Our target was a bacterial enzyme of the catechol 2,3-dioxygenase-like lactoylglutathione lyase family: MPLDHIVTFLLTQNPDAATRFYRDMLGFTFVRDDGFALVFDLHGTPLRIGKVPSHTPAQNTVLGWEVSDMKAVVAELSAKGVAFERYPNMGQDEQGICTFPTGDKVAWFKDPDGNVLSLSQHAAV

We began with this nanobody: QVQLVETGGGSVQAGDSLTLSCAASERISTFLMMGWYRQVPGKEREPVAALIIRTGKTNYADSVEGRFTISRDNAKNTMYLRMSSLKPEDTAVYYCAAVRPSDTVNYYFYWGQGTQVTVSS

Computed backbone of the complex, before any changes:
């Protein structure tokens, strides 16, 4: 299949806030505004954030990252002002980290448009 | 409302075996996974064993691998943890848990009330 490289897509109704979040808070490289979208480089994977007049975000995770040290990443992002989401009966610790019976860890946060993002750390098998 | 009830905890000697049961108020087939956690006072609850319901795949924490076995009886809506070669370090409150999809972020956790396991030297 000649599907060579993945491109990721989100929507924003506030391009300036989205730029501050992905560039300054998360530390990704802003590539350009091409008139239709903000383009970021996510360590070799493009992210296109389409500019729209209004956006109703999905309630599910729409973009996520694997991390090797969940506690450290959550602490760093929290120190930068990221508020990790809390859900009823999720079994989350004080940092907002959910540990599954398999040992896999997940934490959730939102961008300025309410797009739900996640971090995952897979348990060693 | 999903309810999970643990039974089978107690006090045993090092080297003994003990089997915990977790009875569910709903069919086990409705969950994505079930598992056991344990907690020592003053520490975070830690995962011990997991069962992925659709595939039957199991996972274990390194500290219990080869000594503990998770299993289920679908007809009884019950999950089990068979613990063998018990050590004093296995002393904890054991909780069963079940995980189901949520209509929001992804997952609901349901927890039992816990059962004490105490292993003496």
């Amino acid at each position: 299949m000649p599907l060579d490289h993945i491109v990721t897509f989100l929507l924003t109704q506030n391009p300036d806030a989205a730029t501050r979040f992905y560039r300054d808070m998360l530390g990704f490289t802003f590539v350009r505004d091409d008139g239709f979208a903000l383009v970021f480089d996510l360590h070799g994977t493009p992210l296109r954030i389409g500019k729209v007049p209004s956006h109703t975000p999905a309630q599910n995770t729409v973009l996520g990252w694997e991390v090797s040290d969940m506690k450290a990443v959550v602490a760093e992002l929290s120190a930068k002002g990221v508020a990790f989401e809390r859900y009823p009966n999720m079994g989350q610790d004080e940092q907002g980290i959910c540990t599954f019976p398999t040992g896999d860890k997940v934490a959730w946060f939102k961008d300025p448009d309410g797009n739900v993002l996640s971090l995952s750390q897979h348990a060693a098998v | 409302q999903v309810q999970l009830v643990e039974t089978g905890g107690g006090s045993v000697q090092a080297g003994d075996s003990l089997t915990l049961s977790c009875a569910a108020s709903e069919r086990i087939s409705t969950f994505l996974m079930m598992g056991w956690y344990r907690q020592v006072p003053g520490k975070e609850r830690e995962p011990v064993a997991a069962l992925i319901i659709r595939t039957g795949k199991t996972n274990y924490a390194d500290s219990v691998e080869g000594r503990f076995t998770i299993s289920r009886d679908n007809a009884k809506n019950t999950m089990y943890l068979r613990m063998s070669s018990l050590k004093p370090e296995d002393t904890a409150v054991y909780y069963c848990a079940a995980v189901r999809p949520s209509d929001t972020v992804n997952y609901y956790f349901y927890w039992g009330q816990g059962t004490q396991v105490t292993v003496s030297s």

The site combined a strand carrying the target's C98, T99 and F100 with the adjoining P101 and T102, nearby W108, and loops around N60 and N89. The binder's framework and CDR2 lay against P101, while CDR3 reached toward Y87 and M90. Numbering runs sequentially along each chain, rather than by an antibody scheme. Every structure and outcome here was computed, and none was measured.

## Candidate 1

We opened with V105->R, Y107->L and F109->S. The binder's V105 had touched the target's Y87 and W108, Y107 its F100, and F109 its M90, C98 and F100, with a backbone bond to N89. With these mutations, contact was predicted to weaken sharply. No reliable pose emerged, plausibly because two rings were lost and a charge entered a hydrophobic patch.

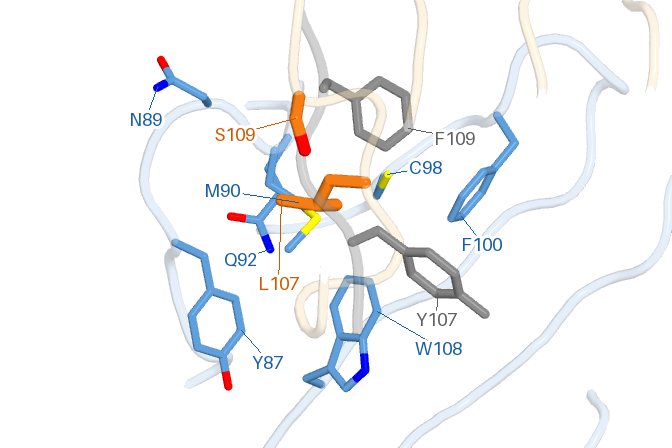
F109->S and Y107->L near target M90, C98 and F100, with old side chains gray, new ones orange and target residues blue. Each close-up shows one of several predicted models, with close polar atoms joined by dashes; the text follows the consensus of the predictions, so the two can differ.

## Candidate 2

Next came R100->E, at a CDR3 position without lasting target contact. The variant was predicted to perform on par with the starting design, which we kept. The glutamate also found no partner, probably explaining the indifference to charge, although binder Y108 gained a hydrogen bond to target N89.

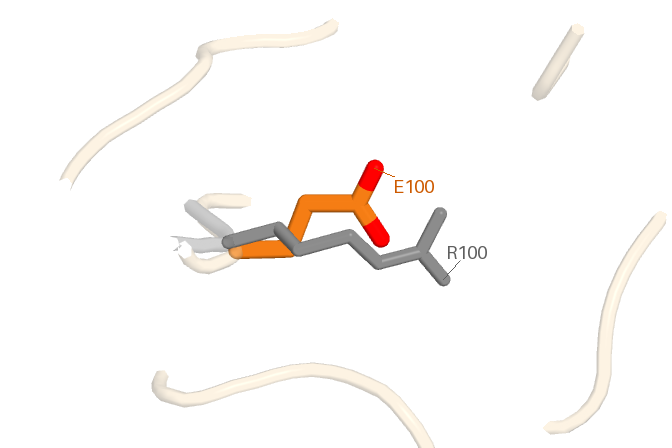
R100->E, with no target residue close enough to draw.

## Candidate 3

N106->D changed a residue that only grazed the target's T61 and W108. In silico, affinity improved, making this the best design so far. The aspartate hydrogen-bonded to T61's backbone and side chain and to W108, and rested against N60. A carboxylate likely suited this cluster of donors. Target N89 also traded its bond with binder F109 for bonds with Y108 and W111.

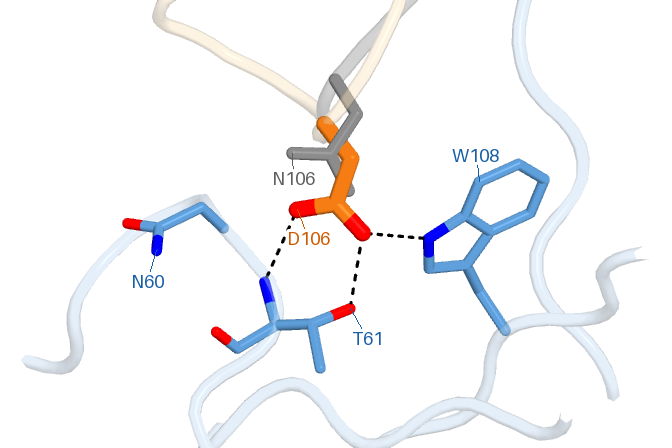
N106->D beside target N60, T61 and W108.

## Candidate 4

Here we combined M33->V, I52->L and V105->P. M33 had lain against target F100, P101 and T102, I52 had brushed T102, and V105 had met Y87 and M90. Contact was predicted to strengthen, and we carried all three forward. V33 kept only P101, L52 still brushed T102, and P105 added W108, while binder T104 bonded to target Q59. Proline may have steadied the loop against the aromatic rings, but no mutation was isolated.

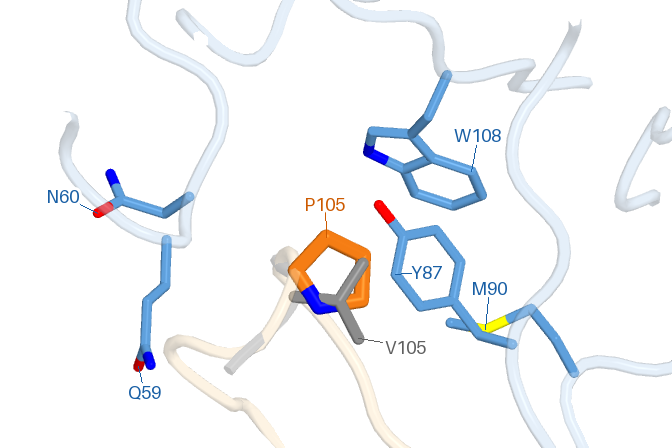
V105->P among target Y87, M90 and W108.

## Candidate 5

Y107->F removed the hydroxyl from a ring resting on target F100. The modelled variant matched the best design so far and was not adopted. Phenylalanine made the same contact, suggesting that the hydroxyl contributed little.

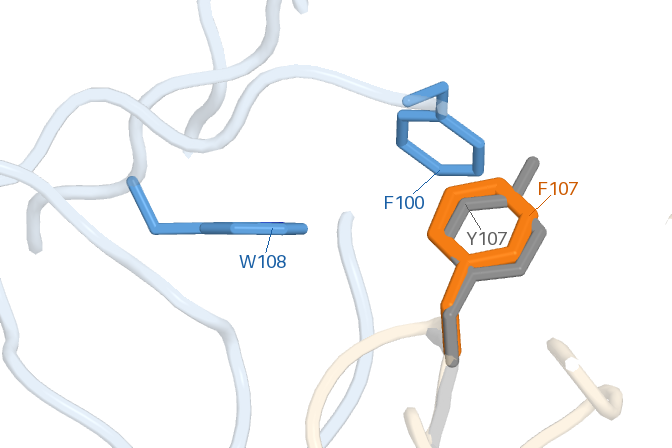
Y107->F beside target F100 and W108.

## Candidate 6

We then paired D106->S with F109->L. The aspartate had bonded to target T61 and W108, and the phenylalanine had covered M90, C98 and F100. Computed affinity fell far below the best design so far. S106 lay against Y87, M90 and W108 without those bonds, and L109 reached only M90. Either loss could have been responsible.

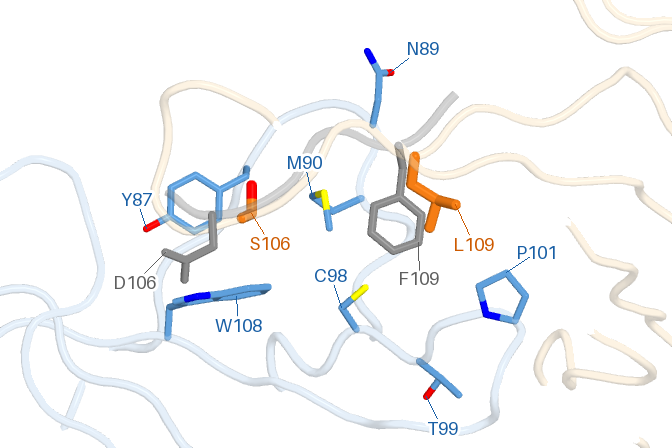
D106->S and F109->L near target Y87, M90, C98 and W108.

## Candidate 7

This candidate carried N59->D, D106->V and Y107->W. Binder N59 had skimmed target T102, D106 had bonded to T61 and W108, and Y107 had touched F100. Contact was expected to weaken greatly. D59 and W107 kept their predecessors' contacts, whereas V106 sat against Y87, M90 and W108. Its inability to make the aspartate's hydrogen bonds was the likeliest cause.

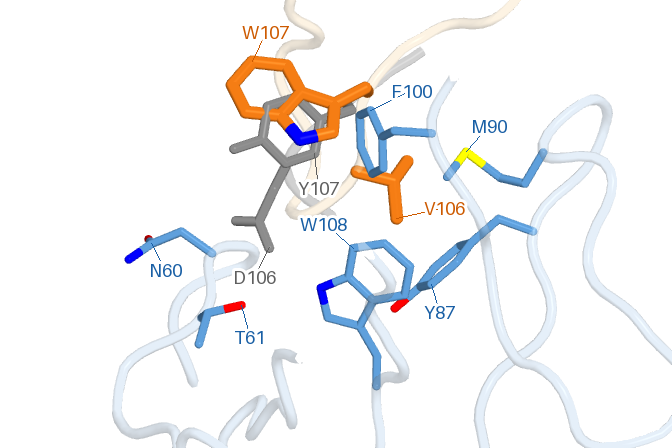
D106->V and Y107->W near target T61, F100 and W108.

## Candidate 8

D106->N restored the original residue opposite target T61 and W108. The variant was predicted to perform worse than the best design so far. Asparagine bonded to T61 but lost its backbone and W108. The amide replaces one accepting oxygen with a donor and removes the charge, which probably suited this spot less well.

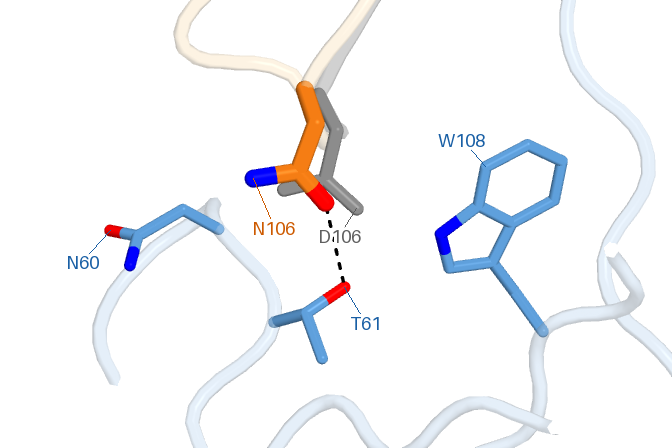
D106->N beside target N60, T61 and W108.

## Candidate 9

P105->A trimmed a residue nestled against target Y87, M90 and W108. In silico, affinity was about level, and proline stayed. Alanine touched only Y87, and binder T104 lost its bond to Q59, but binder S102 and D106 gained bonds to target N60, perhaps compensating.

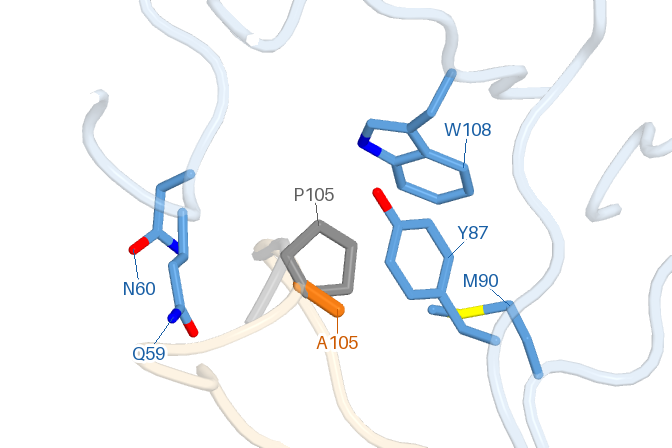
P105->A near target N60, Y87, M90 and W108.

## Candidate 10

R100->E returned alongside T104->E. Binder R100 had no regular partner, while T104 had hydrogen-bonded to target Q59. Contact was predicted to strengthen, and both mutations entered the best design so far. E100 remained unengaged, and E104 simply leaned on Q59, so the contacts did not explain the gain. R100->E had been neutral earlier, hinting at position 104, though that was on a different background.

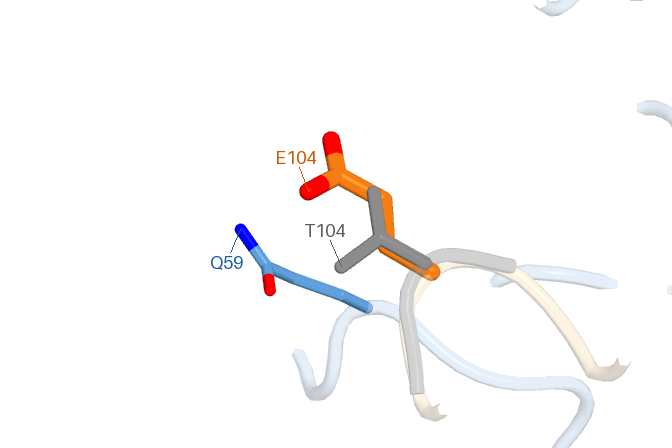
T104->E beside target Q59.

## Candidate 11

Next we applied A50->P, D103->E and Y107->G. A50 had sat against target P101 and T102, D103 had shared a backbone bond with N60, and Y107 had touched F100 and W108. The modelled variant performed far worse than the best design so far, with no dependable pose. Proline may have distorted the binder's strand, or glycine may have left the target's rings uncovered.

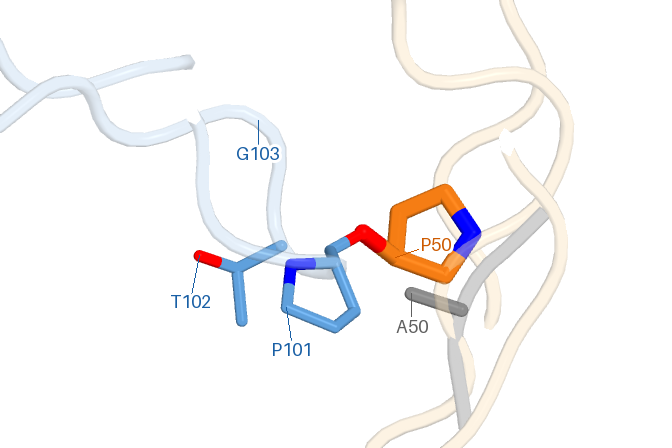
A50->P near target P101, T102 and G103.

## Candidate 12

T30->S, D103->P and Y108->Q came together. Binder T30 had no persistent contact, D103 had bonded to target N60 through the backbone, and Y108 had touched and bonded to N89. Computed affinity was on par with the best design so far, which we retained. S30 stayed unengaged, and P103 and Q108 barely reached the target. New contacts, binder V99 on F100 and E104 bonding to Q59, may have offset the losses.

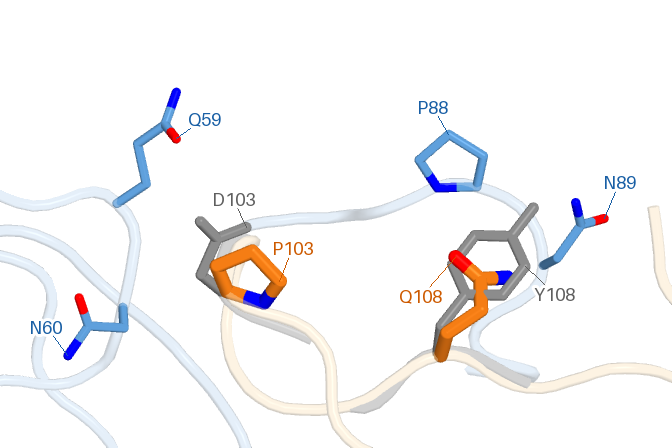
D103->P and Y108->Q near target Q59, N60 and N89.

## Candidate 13

We combined G35->D with F109->Y. G35 had just reached target P101, while F109 had covered M90, C98 and F100. Contact was predicted to weaken severely, and no convincing pose remained. Both mutations put polar groups beside nonpolar surface, so either might have been costly.

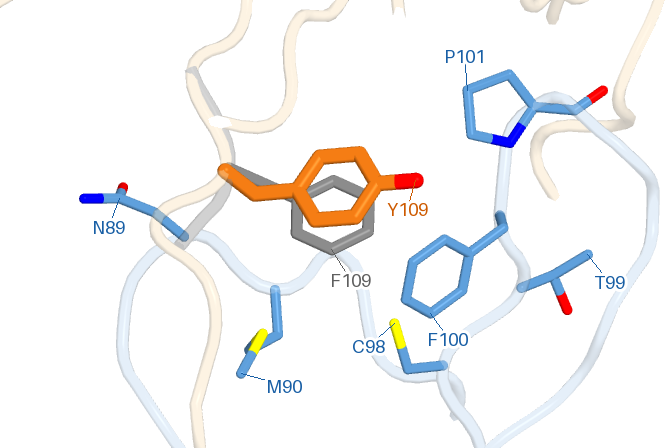
F109->Y near target M90, C98 and F100.

## Candidate 14

G35->M and L52->S altered residues that lightly touched target P101 and T102, respectively. The variant was predicted to perform far worse than the best design so far. S52 met T102 and bonded to target D104, but the pose shifted, parting binder V33 from P101, Y37 from F100 and P47 from T99. Methionine only grazed F100 and P101, yet may have needed room that glycine had left free.

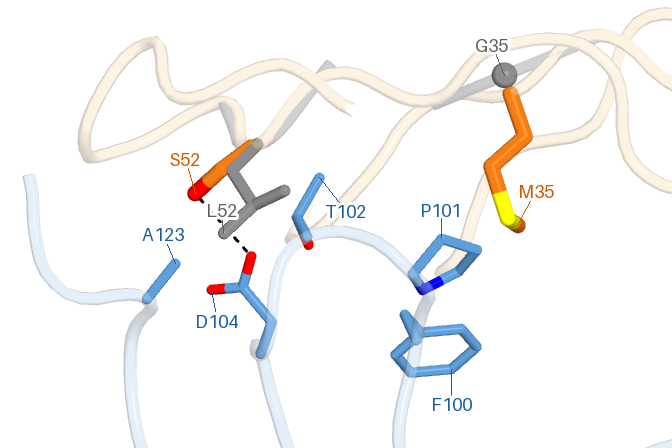
L52->S and G35->M near target F100, P101, T102 and D104.

## Candidate 15

G35->N accompanied P105->R. The glycine had bordered target P101, and the proline had lain against Y87, M90 and W108. In silico, affinity declined steeply, without a trustworthy pose. Crowding at 35 or a bulky charge at 105 could explain it, since each had also appeared in earlier large losses.

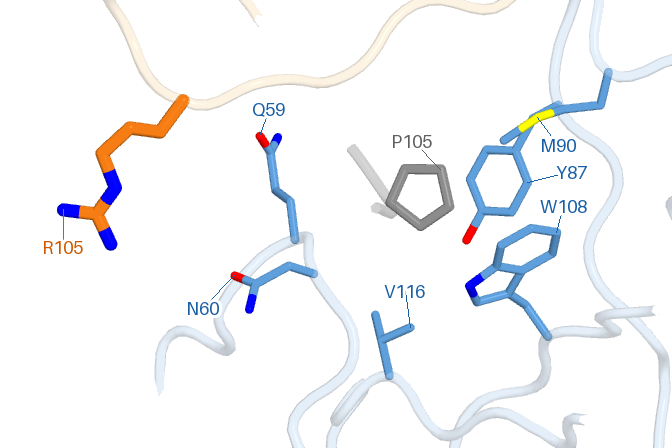
P105->R near target Y87, M90 and W108.

## What the predictions favored

Candidate 10 was the best overall, predicted to bind far better than the start through a confidently modelled interface. It carried M33->V, I52->L, R100->E, T104->E, V105->P and N106->D: QVQLVETGGGSVQAGDSLTLSCAASERISTFLVMGWYRQVPGKEREPVAALLIRTGKTNYADSVEGRFTISRDNAKNTMYLRMSSLKPEDTAVYYCAAVEPSDEPDYYFYWGQGTQVTVSS

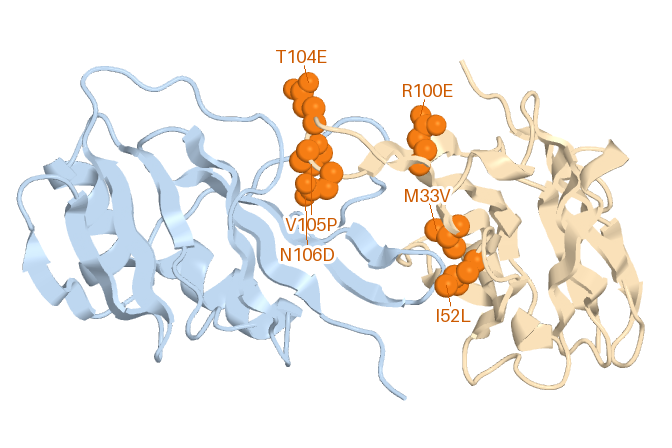
The final complex, with the target pale blue, the binder pale orange and mutated side chains as orange spheres.

Most clearly, the predictions favored aspartate at binder position 106, accepting hydrogen bonds from target T61 and W108. Around it they favored a compact nonpolar residue at 105 against Y87, an aromatic ring at 107 on F100, and phenylalanine at 109 over M90, C98 and F100. Glutamates at 100 and 104 helped as a pair, while 103 and 108 appeared tolerant.

Binder V33, Y37, P47 and A50 enclosed target P101, with Y37 bonding to the T99 backbone and W111 to that of N89, although Y37, P47 and W111 were never varied. The predictions argued against replacing D106 and, less firmly because these mutations never came alone, against any side chain at 35, arginine at 105, or giving up the rings at 107 and 109.